User: The target is the bacterial very short patch repair endonuclease: MVDKVSKETRRKIMQSIKSRSHLEDEVSKALWKKGIRFRKNTKNLVGKPDISIKKYKVVIFIDSCFWHACPYHYKLPKSNIEYWEQKFNRNKKRDQEVNEYYLKNGWHVKRIWEHELKDDFNGTINDLLLFIRNSKKDQ

The starting antibody Fv is: VH: QVQLVQSGAEVKKPGASVKVSCKASGYIFPGTAIHWVRQAPGQGLEWMGRILIQEPSTKYAPRLQDRVTMTRDTSTSTVYMELSSLRSEDTAVYYCARSDLFTDEYYWGQGTTVTVSS VL: DVVMTQSPLSLPVTLGQPASISCKSSQSLDDGYPFSTLHWFQQRPGQSPRRLIYKISNRDSGVPDRFSGSGSGTDFTLKISRVEAEDVGVYYCMQKLDYLRTFGQGTRLEIK

Computed backbone of the complex, before any changes:
Amino acid sequence: MVDKVSKETRRKIMQSIKSRSHLEDEVSKALWKKGIRFRKNTKNLVGKPDISIKKYKVVIFIDSCFWHACPYHYKLPKSNIEYWEQKFNRNKKRDQEVNEYYLKNGWHVKRIWEHELKDDFNGTINDLLLFIRNSKKDQ
Amino acid sequence: QVQLVQSGAEVKKPGASVKVSCKASGYIFPGTAIHWVRQAPGQGLEWMGRILIQEPSTKYAPRLQDRVTMTRDTSTSTVYMELSSLRSEDTAVYYCARSDLFTDEYYWGQGTTVTVSS
Amino acid sequence: DVVMTQSPLSLPVTLGQPASISCKSSQSLDDGYPFSTLHWFQQRPGQSPRRLIYKISNRDSGVPDRFSGSGSGTDFTLKISRVEAEDVGVYYCMQKLDYLRTFGQGTRLEIK
Repeated sequence: MVDKVSKETRRKIMQSIKSRSHLEDEVSKALWKKGIRFRKNTKNLVGKPDISIKKYKVVIFIDSCFWHACPYHYKLPKSNIEYWEQKFNRNKKRDQEVNEYYLKNGWHVKRIWEHELKDDFNGTINDLLLFIRNSKKDQ
Repeated sequence: QVQLVQSGAEVKKPGASVKVSCKASGYIFPGTAIHWVRQAPGQGLEWMGRILIQEPSTKYAPRLQDRVTMTRDTSTSTVYMELSSLRSEDTAVYYCARSDLFTDEYYWGQGTTVTVSS
Repeated sequence: DVVMTQSPLSLPVTLGQPASISCKSSQSLDDGYPFSTLHWFQQRPGQSPRRLIYKISNRDSGVPDRFSGSGSGTDFTLKISRVEAEDVGVYYCMQKLDYLRTFGQGTRLEIK
């Protein structure tokens, strides 16, 4: 029982990881085509933002629905619910702490969900461009 | 295992509004979209719009955007579609459909008949 | 608006014979944006629709392997290799570009 559901869960996890990497590349390509220059996967910045523009104090996070705040009682066995709920709560708290850190230091923080990109990629990119433009004006 | 249960049939006069509910069994995931699709008697399917539950965020078909409103109540796992300024051509079966953007699952409610007549 | 045009609109088929339904879009679904795609839905008499094929060619859970989808750009096809009595109903394609979805007019499949 647990192994069968775990294998299915592992498949969904691996599919989510693969889809996230592709999605990050598509966001990067779209911004680059619009003339935005940025750093990808900046490991030395707090929270390791997916995109950063230090000149404008901008950090952008592409949040995985699976890892950050996705409730999943329907998708996971009940025996794992407490473990995953605890993990998601820690991730949510960490995201809040990261956001607070950047805001305290005068940075502009944007978090976008993978599901927003999947549902309306062009519209989400346009919202992101507006965010960057507004952040540039504040500098 | 996921069921979408819609509210019962409605009879309305022209000019009135109707609000149809769609209740999901269990929990609604953040990556969930609820679509509304209607079907007039003997006609095909017409997409009306969708609500992304997390934000929430709504997008409507351009033909309907001035008359349709979609909302959600997370405490009851229920979404609503309200159509105002009803006309006889709004007589249709109204379906909600759940799209899980993460798992590519898609489920339909049983439909709600709305009849608009004088 | 993206217009989806199905042909034929009425498809009488002999049991056991193949059936093919065409769906053409007024603009390419290969639009340079990710996640633009096409789905197929089946509506049996008196029932809610159900998704049959998603992302052009993937069968949904429980859909028999006699159903297949194909296509790209503006031209898409749903095929049934051997029509069975339970396949009677109306078939719809639906496009998804960005946020907007539109259905084709439907193809009514009937047994001769």

Model: All structures and binding outcomes here are computed predictions, not measurements.

User: Numbering each chain sequentially, is the first trial, HC Lys59Phe/LC Arg101Ser, a gain or a loss for binding?

Model: A large predicted loss, so the starting design remains the running best. LC Arg101 originally forms a salt bridge with target Asp119, while HC Lys59 grazes target Asp120. The variant cannot be placed reliably. Removing two positive charges beside these acidic residues probably hurts, though neither mutation is tested alone.

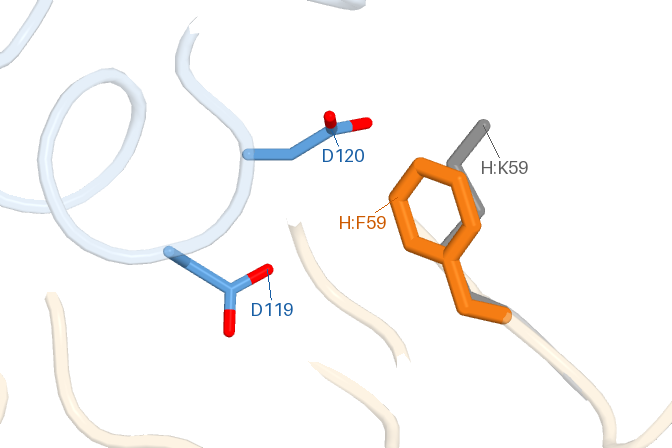
HC Lys59Phe, overlaid on the earlier pose near target Asp119 and Asp120, with the old side chain gray, the new one orange and target residues blue. Here and below, any dashes link polar atoms that lie close in one sampled model; a bond that most other predictions lack is treated as absent in the text.

User: Would HC Glu105Asp/Tyr107His raise or lower binding?

Model: Neither; predicted binding is about the same, and the pair is not kept. These CDR-H3 positions make no lasting target contact before or after, which may explain the tolerance.

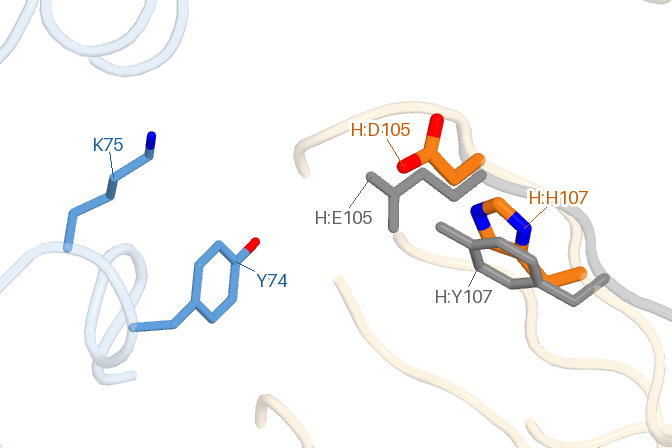
HC Glu105Asp/Tyr107His with target Tyr74 and Lys75.

User: How does HC Leu101His/LC Tyr99Arg look?

Model: Poor; modelled binding deteriorates, so the starting design stays. HC Leu101 rests against target His115, and LC Tyr99 against target Asp120. More polar replacements may disrupt that packing, but the variant's pose is too uncertain to tell.

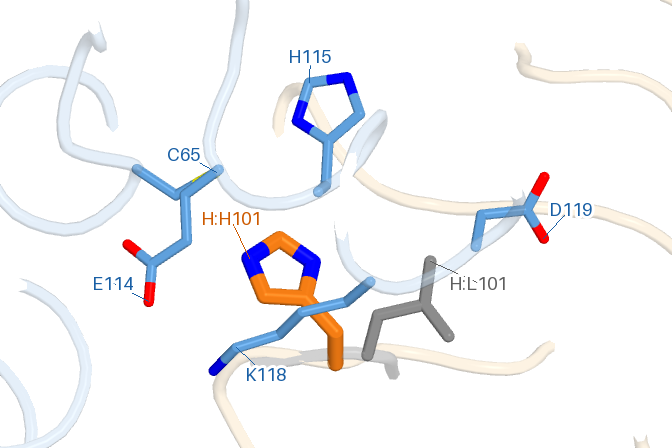
HC Leu101His with target Cys65, His115, Lys118 and Asp119.

User: Is the interaction likely to be reinforced by HC Gln54Thr/Lys59Tyr?

Model: No, it is predicted to be severely undermined, and both mutations are dropped. HC Gln54 lies against target Trp113 and His115, and HC Lys59 sits near target Asp120. No dependable pose emerges afterward. Threonine's shorter reach, the lost positive charge or both could be responsible.

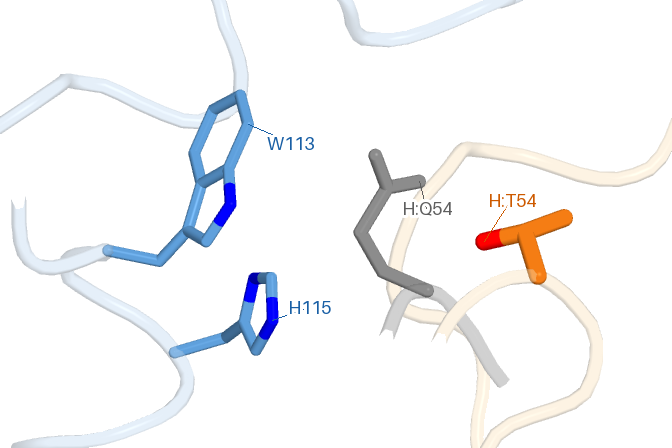
HC Gln54Thr, overlaid on the earlier pose, with target Trp113 and His115.

User: Is HC Tyr27His a gain or a loss?

Model: A wash in the predictions, so tyrosine stays. The pose shifts, and this CDR-H1 residue trades packing against target Pro71 for glancing contacts with target His73 through Leu76. The proline contact therefore seems dispensable.

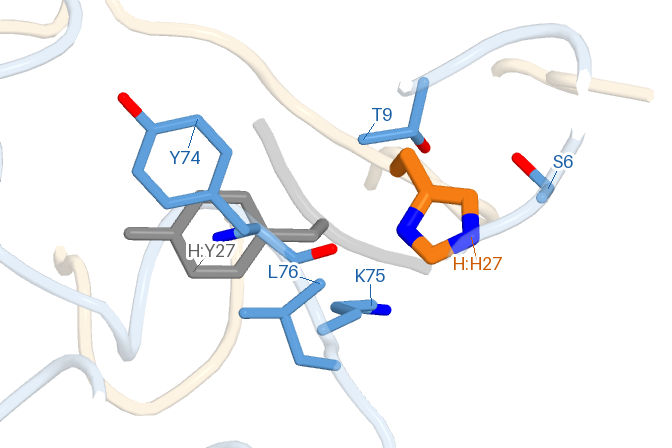
HC Tyr27His, with the old binder overlaid on the new pose, beside target Tyr74, Lys75 and Leu76.

User: Relative to the running best, would HC Gln54Leu raise or lower binding?

Model: It is expected to raise it, and this becomes the running best. In CDR-H2, leucine keeps the contacts with target Trp113 and His115 and adds target Phe88. A nonpolar side chain plausibly suits this aromatic patch better than an amide. Next door, HC Glu55 moves its hydrogen bond from target His115 to Trp113 and no longer sits close to the like charge of target Glu116, which may also help.

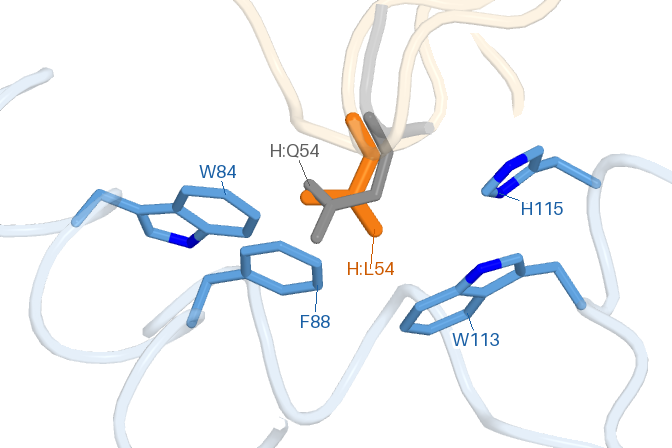
HC Gln54Leu, with the old binder overlaid on the new pose, beside target Trp84, Phe88, Trp113 and His115.

User: How does HC Leu52Phe look for binding?

Model: Unremarkable, with computed binding about unchanged, so it is not adopted. Leucine touches target His115, Glu116 and Asp119; phenylalanine keeps His115 and Asp119. As the pose shifts, CDR-H1 gains contacts with target Cys65 and Phe66, while HC Leu54 leaves target Trp113 and His115. The gains and losses may cancel.

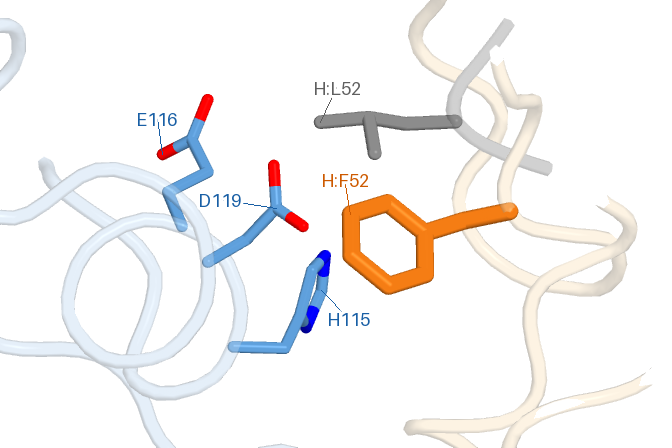
HC Leu52Phe with target His115, Glu116 and Asp119.

User: Is HC Phe29Ser/LC Gly32Ser likely to reinforce the interaction?

Model: Yes, the modelled interaction strengthens, and both mutations join the running best. Neither original residue holds a steady contact. Now LC Ser32 makes a backbone hydrogen bond to target Asn122, and HC Ser29 brushes target Phe66 and Trp84. The binder also shifts, bringing LC Phe35 against target His22 and Glu26 but taking HC Leu54 off target Trp113. Better seating of CDR-L1 may explain the gain, though either mutation could drive it.

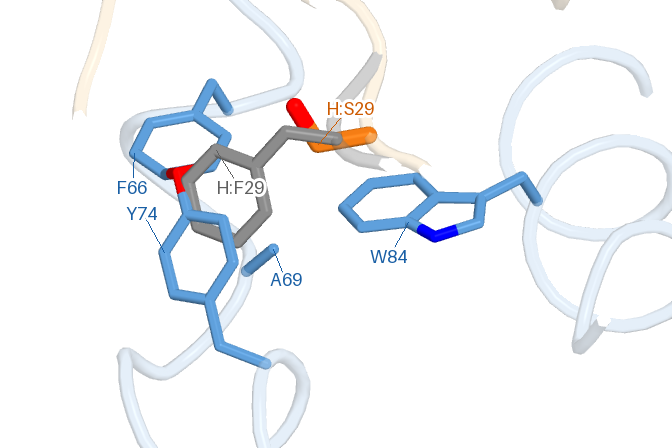
HC Phe29Ser with target Phe66, Ala69, Tyr74 and Trp84.

User: Is HC Ser29Pro/Leu52Phe a gain or a loss?

Model: A predicted gain, and the pair is carried forward. The pose moves again. Where HC Leu52 only skims target His115 in the running best, phenylalanine lies against both His115 and Asp119. HC Pro29 gives up serine's faint contacts, though it may stiffen its loop. Since Leu52Phe alone is neutral on the earlier background, the benefit could come from proline or from the ring's changed surroundings.

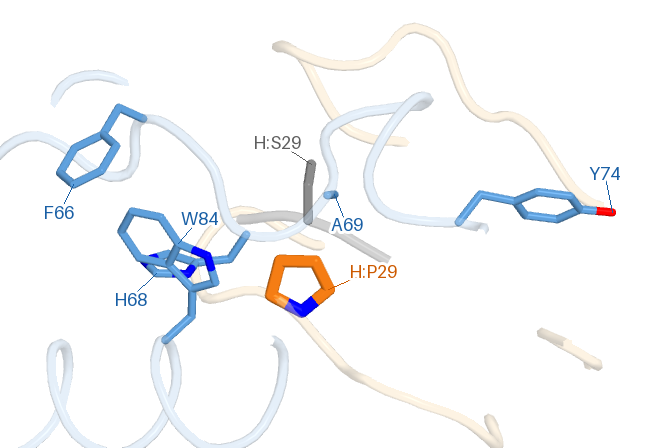
HC Ser29Pro with target Phe66, His68 and Trp84.

User: Would LC Asp98Lys/Tyr99Trp raise or lower binding?

Model: Lower it, by prediction, so the running best stands. In CDR-L3, Asp98 hydrogen-bonds to target Asn122 and the backbone of target Phe121, despite the nearby negative charge of target Asp120. Lysine looks like a better charge match, yet makes only marginal contact with target Asp119 and Asn122. LC Trp99 still touches target Asp120 but lacks tyrosine's backbone hydrogen bond with target Asp119. The lost bonds probably outweigh any electrostatic benefit.

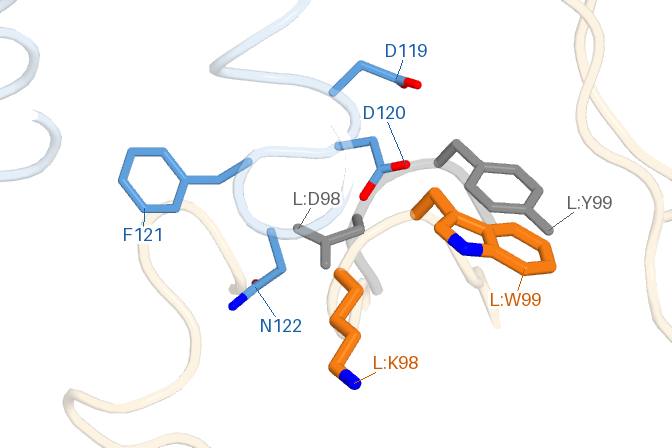
LC Asp98Lys/Tyr99Trp with target Asp119 through Asn122.

User: How does LC Asp98Phe look?

Model: Very poor; predicted binding falls sharply, and aspartate stays. The ring leans on target Asn122 but replaces neither of aspartate's hydrogen bonds, and LC Ser32 loses its own bond to Asn122. This polar site appears ill suited to hydrophobic bulk.

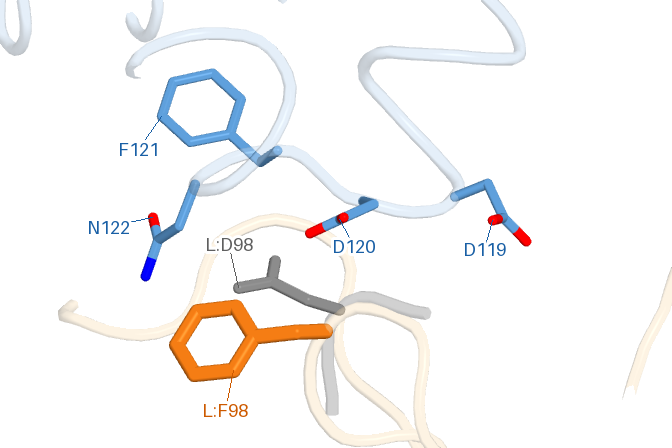
LC Asp98Phe with target Asp119 through Asn122.

User: Is the interaction likely to be reinforced by HC Gly31Arg/LC Lys96Leu?

Model: No, it is expected to weaken greatly, and neither is kept. LC Lys96 donates hydrogen bonds to the backbone of target Lys118 and Asp119, which a leucine side chain cannot do. HC Gly31 just reaches target Cys65 and His115, where arginine might crowd the interface. Without a trustworthy pose for the variant, both explanations are tentative.

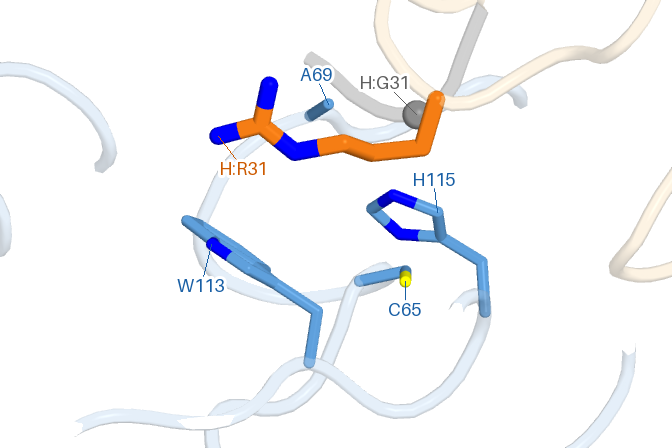
HC Gly31Arg with target Cys65, Ala69, Trp113 and His115.

User: Is LC Asp98Ser a gain or a loss?

Model: A computed loss, leaving the running best as it is. Serine hydrogen-bonds to target Asp120 but gives up the bonds to target Phe121 and Asn122. Like lysine and phenylalanine, it removes the negative charge and still fares worse, suggesting that those particular bonds matter more than the repulsion.

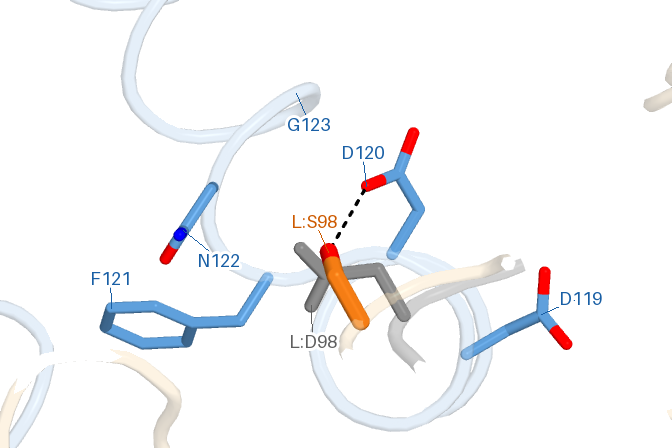
LC Asp98Ser with target Asp119 through Gly123.

User: Would LC Pro34Gln/Lys96Asn raise or lower binding?

Model: It is predicted to lower it substantially, so both are discarded. LC Pro34 sits against target Glu26 and Phe121, whereas glutamine meets target His22 in a shifted pose. LC Asn96, shorter than lysine, loses the hydrogen bonds to the target backbone and scarcely reaches target Asp119. The bond from LC Ser32 to target Asn122 also disappears. Either mutation could be unseating the light chain.

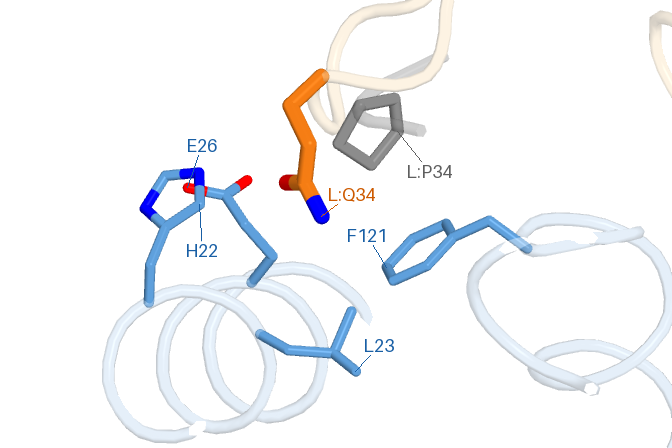
LC Pro34Gln with target His22, Leu23, Glu26 and Phe121.

User: How does HC Tyr27His/Pro29Gln look?

Model: Unremarkable; modelled binding holds level, and the pair is not adopted. With a shift in pose, HC residue 27 moves from target Ile81 to Tyr72. HC Gln29 lightly touches target Cys65, Cys70 and His73, whereas proline has no stable partner. CDR-H1 seems able to settle in several comparable ways.

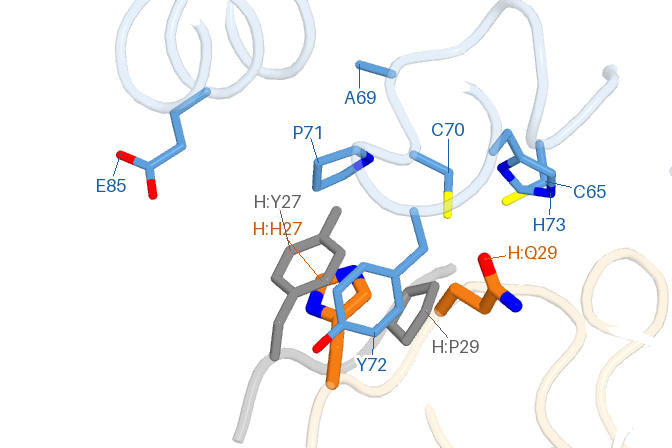
HC Tyr27His/Pro29Gln with target Cys65, Cys70, Tyr72 and His73.

User: Which design is best overall?

Model: The one carrying HC Phe29Pro/Leu52Phe/Gln54Leu and LC Gly32Ser, predicted to bind far better than the start: VH: QVQLVQSGAEVKKPGASVKVSCKASGYIPPGTAIHWVRQAPGQGLEWMGRIFILEPSTKYAPRLQDRVTMTRDTSTSTVYMELSSLRSEDTAVYYCARSDLFTDEYYWGQGTTVTVSS VL: DVVMTQSPLSLPVTLGQPASISCKSSQSLDDSYPFSTLHWFQQRPGQSPRRLIYKISNRDSGVPDRFSGSGSGTDFTLKISRVEAEDVGVYYCMQKLDYLRTFGQGTRLEIK

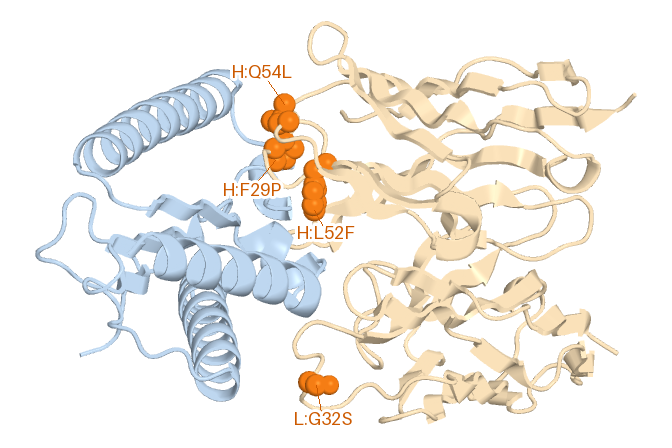
The final complex, with the target pale blue, the binder pale orange and side chains that differ from the start as orange spheres.

User: What does this target want from a binder?

Model: The predictions favor precise polar contacts along target Lys118 to Asn122. Positive side chains meet the acids: HC Arg50 and LC Arg101 pair with target Asp119, and HC Lys59 with target Asp120. Hydrogen bonds come from a long donor at LC Lys96, a short acceptor at LC Asp98, and the backbones of LC Ser32 and Tyr99.

Around these, they favor nonpolar packing: HC Phe52, Leu101 and Phe102 around target His115, and LC Pro34 and Phe35 against target Glu26 and Phe121. Leucine at HC 54 helps when introduced, although its aromatic contacts do not persist in the final pose.

They disfavor replacing LC Asp98, especially with phenylalanine, however awkward its charge looks. Removing the positive charge at HC 59, LC 96 or LC 101 also appears costly, though that evidence comes only from paired mutations. HC 27, 105 and 107 tolerate the substitutions tried, without benefit.